# Reading the interface of a minibinder against a nucleotidyltransferase

The target is a nucleotidyltransferase: MSKPNRDWKLLILDILESINKIERYTEGMDYELFEKAEQTKDAVVRNLEIIGEASSKIPKDIQQKYNHIPWGKIIAMRNRMIHGYFTIDYRIVWKIIKEDLPELKEQLEQTLKKEKG

The starting minibinder is: GRLERARKLLEELRELFKEEGLDFDERAREFARIVRNGDRTEEAQEKMVDFFDRSVIALVEMGIDPDDASELFPEIVEVALQ

Backbone model:
């Protein structure tokens, strides 16, 4: 088990910040506009990588305590973006933005509420 | 070495996929066909993602570090296709 540089709650806050950035960057876009927005696409991918990296650093016992959050899927997503077999498919990225991130955000916000009391 | 590690993990992945009613080798062959053919259809890309994600999740459940799991994945697939 690695020794993180940060408290795991700070990692969750980093994930939430990156989700919020992605939402702001894509505000008012449909897929057709997103697909043509090269700077936005790069910024979104960067923040998805941050989300996955922060998730991988959360201690295993915390991941198990909140196992309704799909930690493995989030981490695998980041690995796909850096792995040499995959060219990034922005249709799949768009589905992550519209379908997966809102649910993850709610789950993480609820996790922080429970841990504060 | 690394090849022997990949062969051991392949056997464990085969068993875990089988427990879910899936055939790892069939999925590996499908993955290789999609890559070789350059099939960029959404359906093909979703199949690649599903196979990669299932494999990485399984490796992590076996105790493999997530970054190591993604590096081992292509080696395991290559062994399966031999």
């Amino acid at each position: 088990m690695s020794k993180p540089n940060r408290d795991w709650k700070l990692l969750i806050l980093d994930i939430l910040e990156s989700i919020n950035k992605i939402e702001r960057y894509t505000e008012g876009m449909d897929y057709e506009l997103f697909e043509k927005a090269e700077q936005t696409k790069d910024a979104v991918v960067r923040n998805l990588e941050i989300i996955g990296e922060a998730s991988s650093k959360i201690p295993k016992d915390i991941q198990q305590k909140y196992n309704h959050i799909p930690w493995g899927k989030i981490i695998a997503m980041r690995n796909r973006m850096i792995h040499g077999y995959f060219t990034i498919d922005y249709r799949i990225v768009w589905k992550i933005i519209k379908e997966d991130l809102p649910e993850l955000k709610e789950q993480l916000e609820q996790t922080l509420k429970k841990e504060k009391g | 070495g690394r090849l022997e590690r990949a062969r051991k993990l392949l056997e464990e992945l085969r068993e875990l996929f089988k427990e879910e009613g899936l055939d790892f080798d069939e999925r590996a062959r499908e993955f290789a066909r999609i890559v070789r053919n350059g099939d960029r259809t959404e359906e093909a890309q979703e199949k690649m993602v599903d196979f990669f994600d299932r494999s990485v999740i399984a490796l992590v459940e076996m105790g493999i570090d997530p970054d190591d799991a993604s590096e081992l994945f292509p080696e395991i697939v290559e062994v399966a296709l031999q």

All structures and outcomes here are computed rather than measured, so real binding may differ.

## The binder's helix 3 and its neighbours

What does F52T do to the starting design? Predicted binding is greatly reduced. The binder's F52, in helix 3, lies against the target's N79, R80 and F86, whereas with threonine no reliable complex is predicted. A short, branched side chain probably cannot fill the ring's space. The start remains the working design.

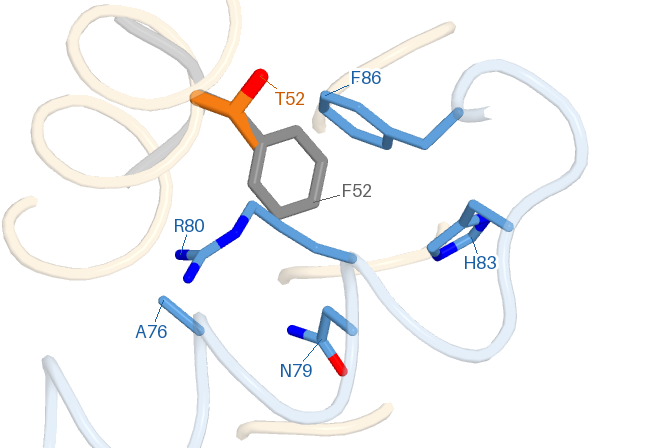
F52T is shown with the old side chain in gray, the new in orange, and target residues A76, N79, R80, H83 and F86 in blue. Each close-up shows one of several predicted models, with close polar atoms joined by dashes; only those that persist from model to model count as bonds in the text.

How does F31Y/V49K/V56A fare? It is predicted to be strongly deleterious. The binder's F31, V49 and V56 originally meet the target's Y85, R80 and A76, respectively, and the new design has no dependable placement. Lysine beside an arginine may cause repulsion, but no single replacement can be blamed.

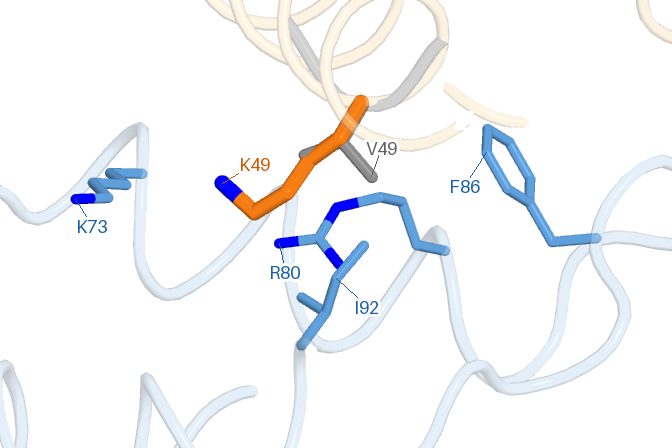
V49K is laid onto the earlier design's pose, near target residues K73, R80, F86 and I92.

What about E42L, at the start of helix 3? Predicted affinity is much higher. The glutamate's salt bridge to the target's K95 gives way to leucine resting against the target's R91, while the binder's R40 loses touch with the target's T87. Arginine has a hydrocarbon stem, which plausibly suits a nonpolar neighbour. E42L enters the working design.

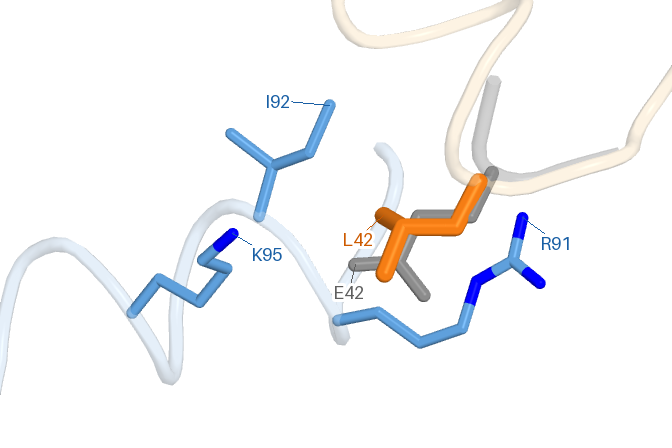
E42L appears beside target residues R91, I92 and K95.

With that leucine in place, what comes of F31V/D67W/S70N? The design underperforms badly in silico. Beforehand, the binder's F31 touches the target's Y85 and F86, D67 pairs with the target's R78, and S70 hydrogen-bonds to the target's N79 and, through backbone, H83. Afterwards the binding arrangement is uncertain. A lost ring, a lost charge or crowding could each contribute.

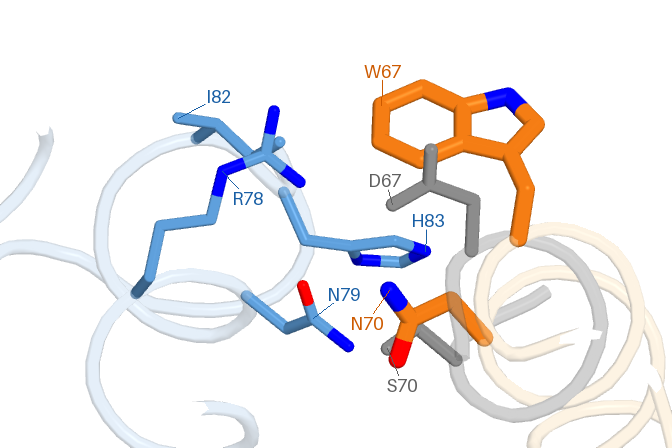
D67W/S70N is overlaid on the earlier design's pose, with target residues R78, N79, I82 and H83.

Which way does G1S/E11V/F52H go? Predicted binding is improved, and all three replacements join the working design. Binder positions 1 and 11 make no lasting target contact before or after. H52 keeps the target's R80 and F86, leaves N79, and adds A76 and Y85, with a hydrogen bond to the latter. The binder's R40 also regains the target's T87, and its F73 reaches the target's Y85. Unlike threonine, histidine preserves a flat ring, and it is the likeliest contributor, though it is not tested alone.

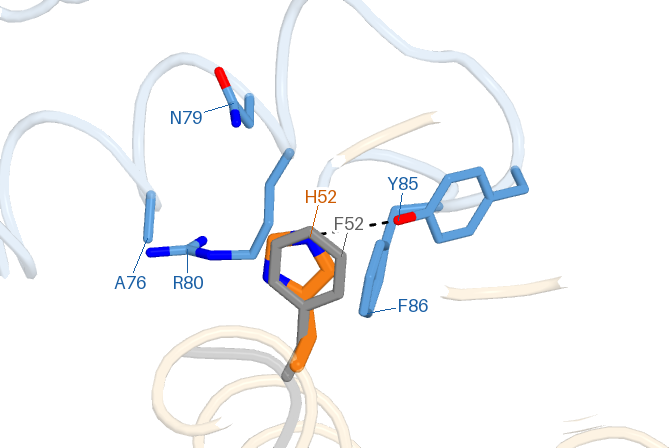
F52H sits among target residues A76, N79, R80, Y85 and F86.

What does histidine do further along helix 3, in I57H? Predicted affinity is much lower. Isoleucine covers the target's G72 and K73, while histidine touches only G72. Glycine leaves the target's helix backbone exposed, and an aliphatic side chain probably fits that surface better than a polar ring.

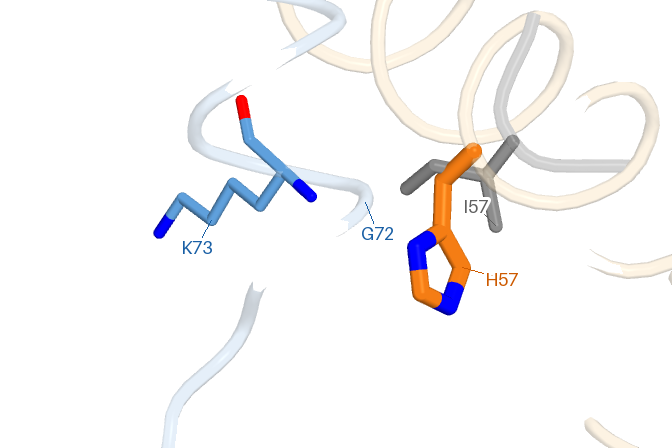
I57H faces target residues G72 and K73.

## The binder's helix 2 and the loop beyond it

How does the loop respond to R40N? The replacement is predicted to be neutral. Asparagine gives up arginine's contact with the target's T87 but keeps the backbone hydrogen bond to the target's R91, and the binder's Q45 now meets the target's D89. The working design retains R40.

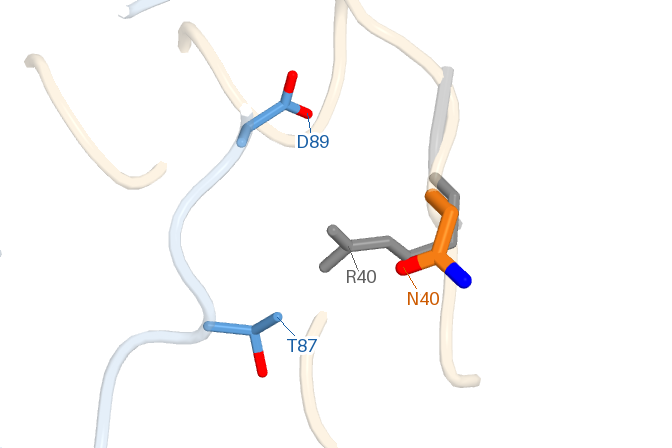
R40N is drawn with target residues T87 and D89.

What follows from reversing a charge in helix 2 with R36E? Predicted binding is essentially unchanged. Neither side chain engages the target steadily, which probably explains the indifference. The binder's Q45 again picks up the target's D89 without evident benefit, and the replacement is not kept.

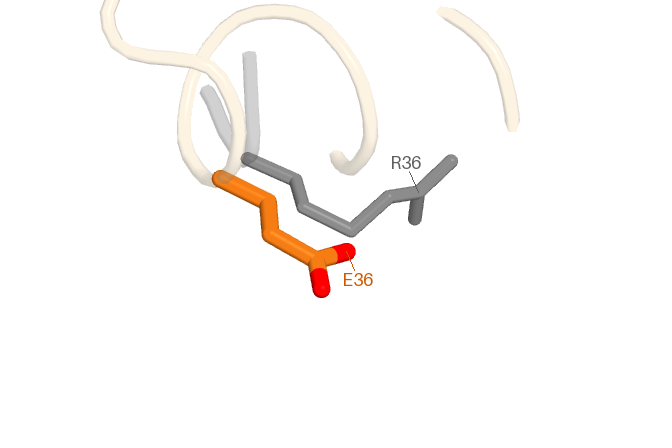
R36E is shown with no target residue close enough to draw.

And a charge reversal in the loop, R40D? This design performs about as well as the working design in silico and is set aside. Contact with the target's T87 disappears, while the backbone bond to its R91 persists. Positive charge seems dispensable here.

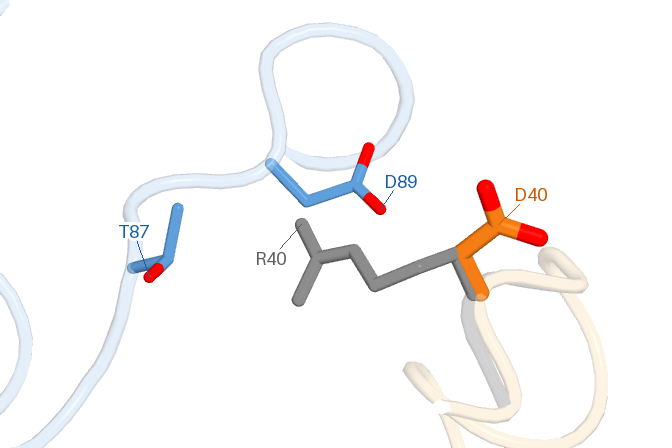
R40D lies near target residues T87 and D89.

Where does a longer amide, R40Q, land? Predicted affinity stays about level, so arginine remains. Glutamine likewise loses the target's T87 and holds the backbone bond to its R91, while the binder's H52 slips off the target's A76. Taken together, these loop designs suggest that the main chain matters more than the side chain.

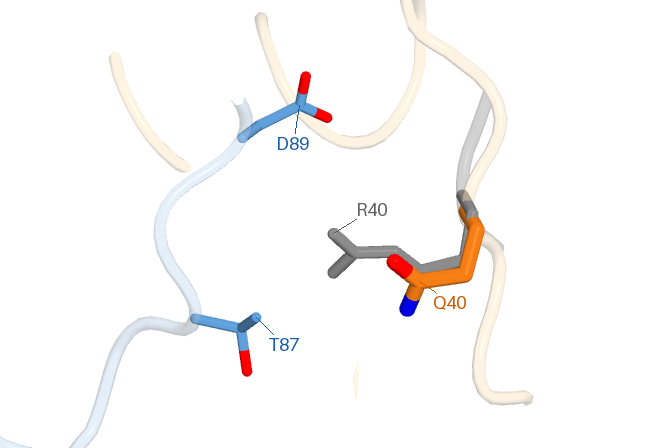
R40Q is pictured alongside target residues T87 and D89.

## The target's helix from G72 to R80

What happens when a helix 3 side chain grows, as in V49F? Predicted binding is reduced. Valine touches the target's R80, and phenylalanine extends to its F86, D89 and I92 as well, but the binder's H52 loses the target's A76. The ring may crowd the site and shift the helix, so touching more of the target need not mean fitting it better.

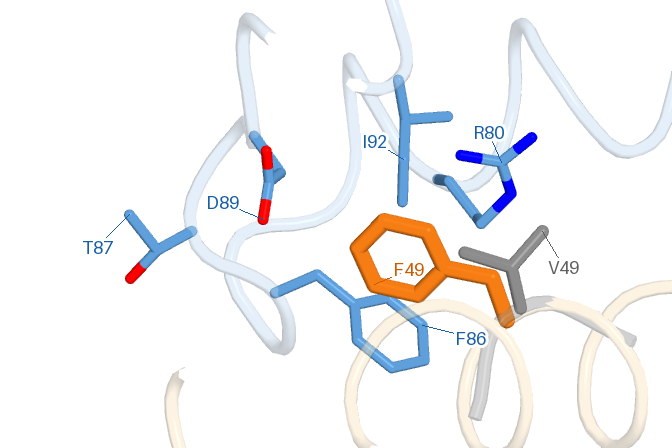
V49F is surrounded by target residues R80, F86, T87, D89 and I92.

One turn along, what is the effect of D53V? It is predicted to be highly deleterious. Aspartate sits against the target's A76 and forms a salt bridge with its R80; with valine, the binder cannot be placed with confidence. Removing the charge probably leaves that arginine covered by the binder and without a partner.

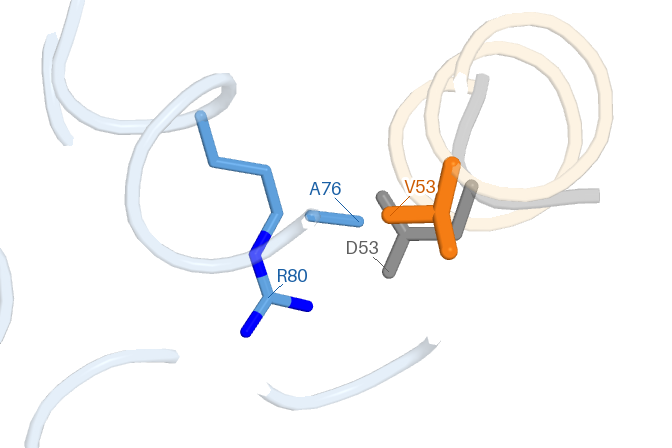
D53V is seen with target residues A76 and R80.

How about V60M, at the far end of helix 3? It outperforms the working design in silico and is carried forward. Valine only grazes the target's K60, whereas methionine settles against its G72 and I75, although the binder's H52 parts from the target's A76. The longer, flexible chain appears to reach a nonpolar patch that valine cannot.

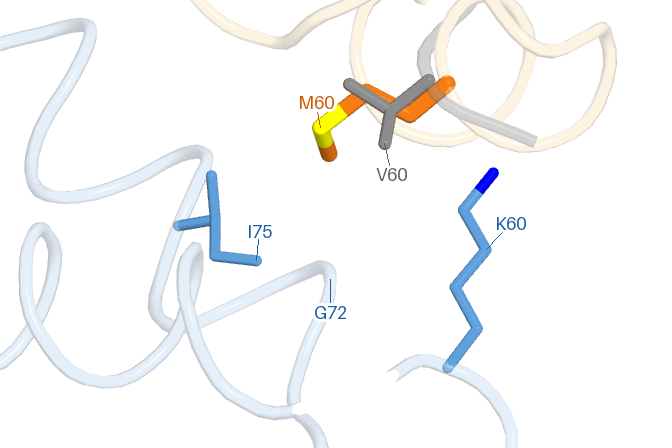
V60M is displayed with target residues K60, G72 and I75.

## The binder's helix 4 and the wider binding face

What does P66S do near the start of helix 4? Predicted binding is much the same, and proline stays. Serine loses proline's packing against the target's I75 but preserves the backbone hydrogen bond to its N79. As in the loop, the backbone interaction may be the part that counts.

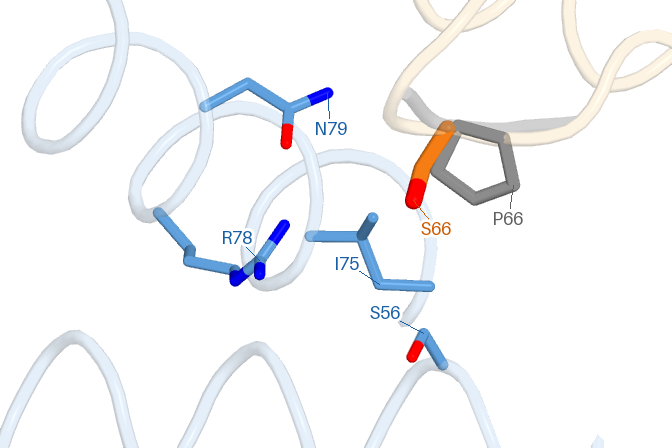
P66S appears with target residues S56, I75, R78 and N79.

What is the result of Q45N/V56Y/S70I? Predicted affinity is far lower. The binder's N45 stays on the target's D89 and adds a hydrogen bond, while Y56 spreads from the target's A76 onto I75 and N79. The binder's I70 still touches the target's N79 and H83, trading serine's hydrogen bond to the former for a backbone bond to the latter. Meanwhile, the binder's P66 loses its hold on the target's I75 and N79. Added bulk may lever helix 4 out of position, though the replacements' effects cannot be separated.

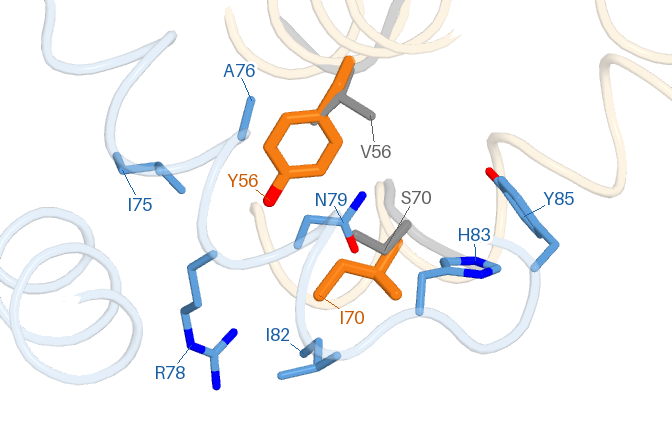
V56Y/S70I is shown against target residues I75, A76, R78, N79, I82, H83 and Y85.

How does R29E/M48K/M60V compare with the working design? It underperforms in silico. Binder position 29 has no steady contact either way, and K48 meets the target's F86 as methionine does, but V60 lets go of the target's G72 and I75. The binder's F31 and L42 also lose the target's F86 and I92, respectively, while its S70 gains a hydrogen bond to the target's H83. Undoing V60M is the likeliest cause, given that replacement's predicted benefit on its own.

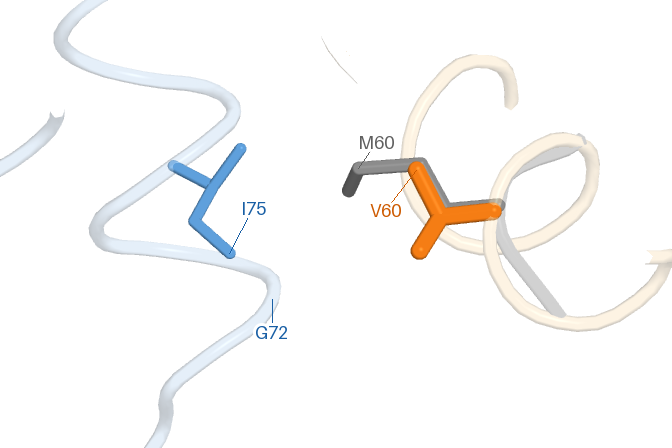
M60V is drawn beside target residues G72 and I75.

What do the lysines of R40K/M48K/E71K bring? Together they are predicted to be neutral, and they are not adopted. The binder's K40 loses the target's T87 but keeps the backbone bond to R91. K48 remains on the target's F86, position 71 only brushes the target's H83 in either form, and the binder's L42 loses the target's I92. That M48K is tolerated here supports suspecting M60V in the previous design.

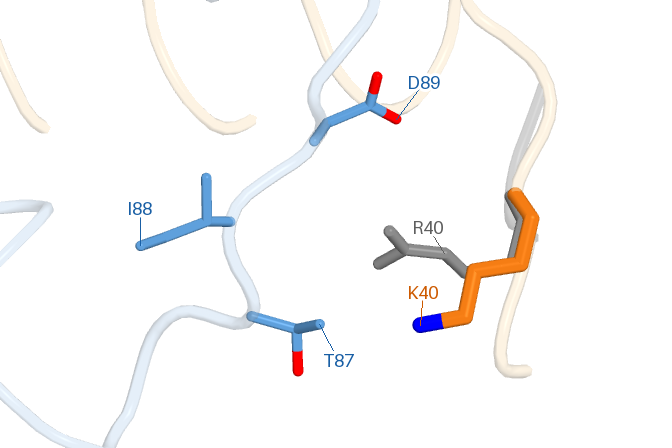
R40K sits near target residues T87, I88 and D89.

What should we expect of R40W/H52M/D67Q? Predicted binding is sharply reduced. In the working design, R40 engages the target's T87 and R91, H52 lies on the target's R80 and F86, and D67 forms a salt bridge with the target's R78. The new design yields no trustworthy complex. Since position 40 accepts several side chains, losing the ring or the salt bridge seems the likelier cause, but tryptophan's bulk cannot be excluded.

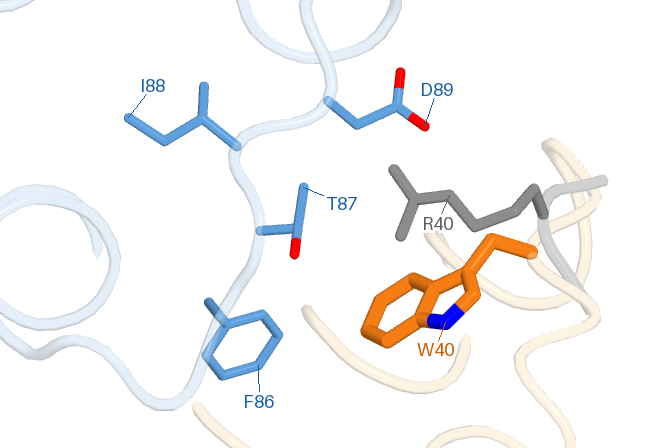
R40W is placed on the earlier design's pose, with target residues F86, T87, I88 and D89.

## The whole interface

The best design carries G1S/E11V/E42L/F52H/V60M and far outperforms the start in silico, with a confidently modelled interface. Its sequence is: SRLERARKLLVELRELFKEEGLDFDERAREFARIVRNGDRTLEAQEKMVDFHDRSVIALMEMGIDPDDASELFPEIVEVALQ

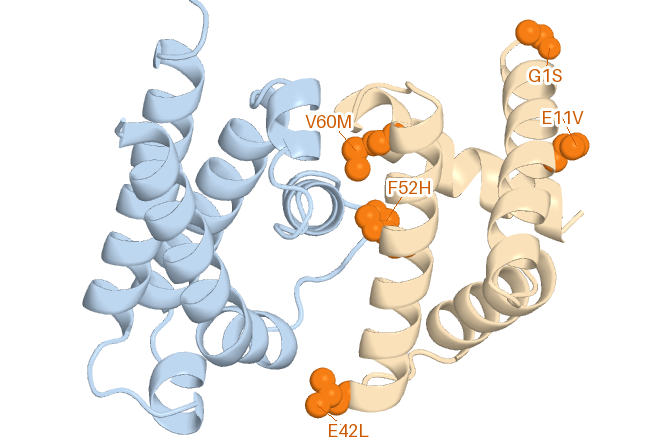
The whole complex shows the target in pale blue and the binder in pale orange, with side chains that differ from the start as orange spheres.

So what does this target want from a binder? The predictions favor an interface carried by helix 3, with leucine at 42 against the target's R91 and I92, isoleucine at 57 over the target's G72 and K73, and methionine at 60 reaching the target's G72 and I75. Around the target's R80, they favor a compact valine at binder position 49, a salt-bridging aspartate at 53, and a ring at 52, probably best a histidine, that also meets the target's F86.

They also support keeping the binder's aromatic F31, small V56 and S70, and acidic D67, although that evidence comes only from combined replacements. Binder positions 36, 40 and 66 look more forgiving, with backbone hydrogen bonds surviving at the latter two. The predictions argue against shrinking the ring at 52, removing the charge at 53, putting a polar ring at 57, or adding bulk at 49 and, less certainly, at 56 and 70.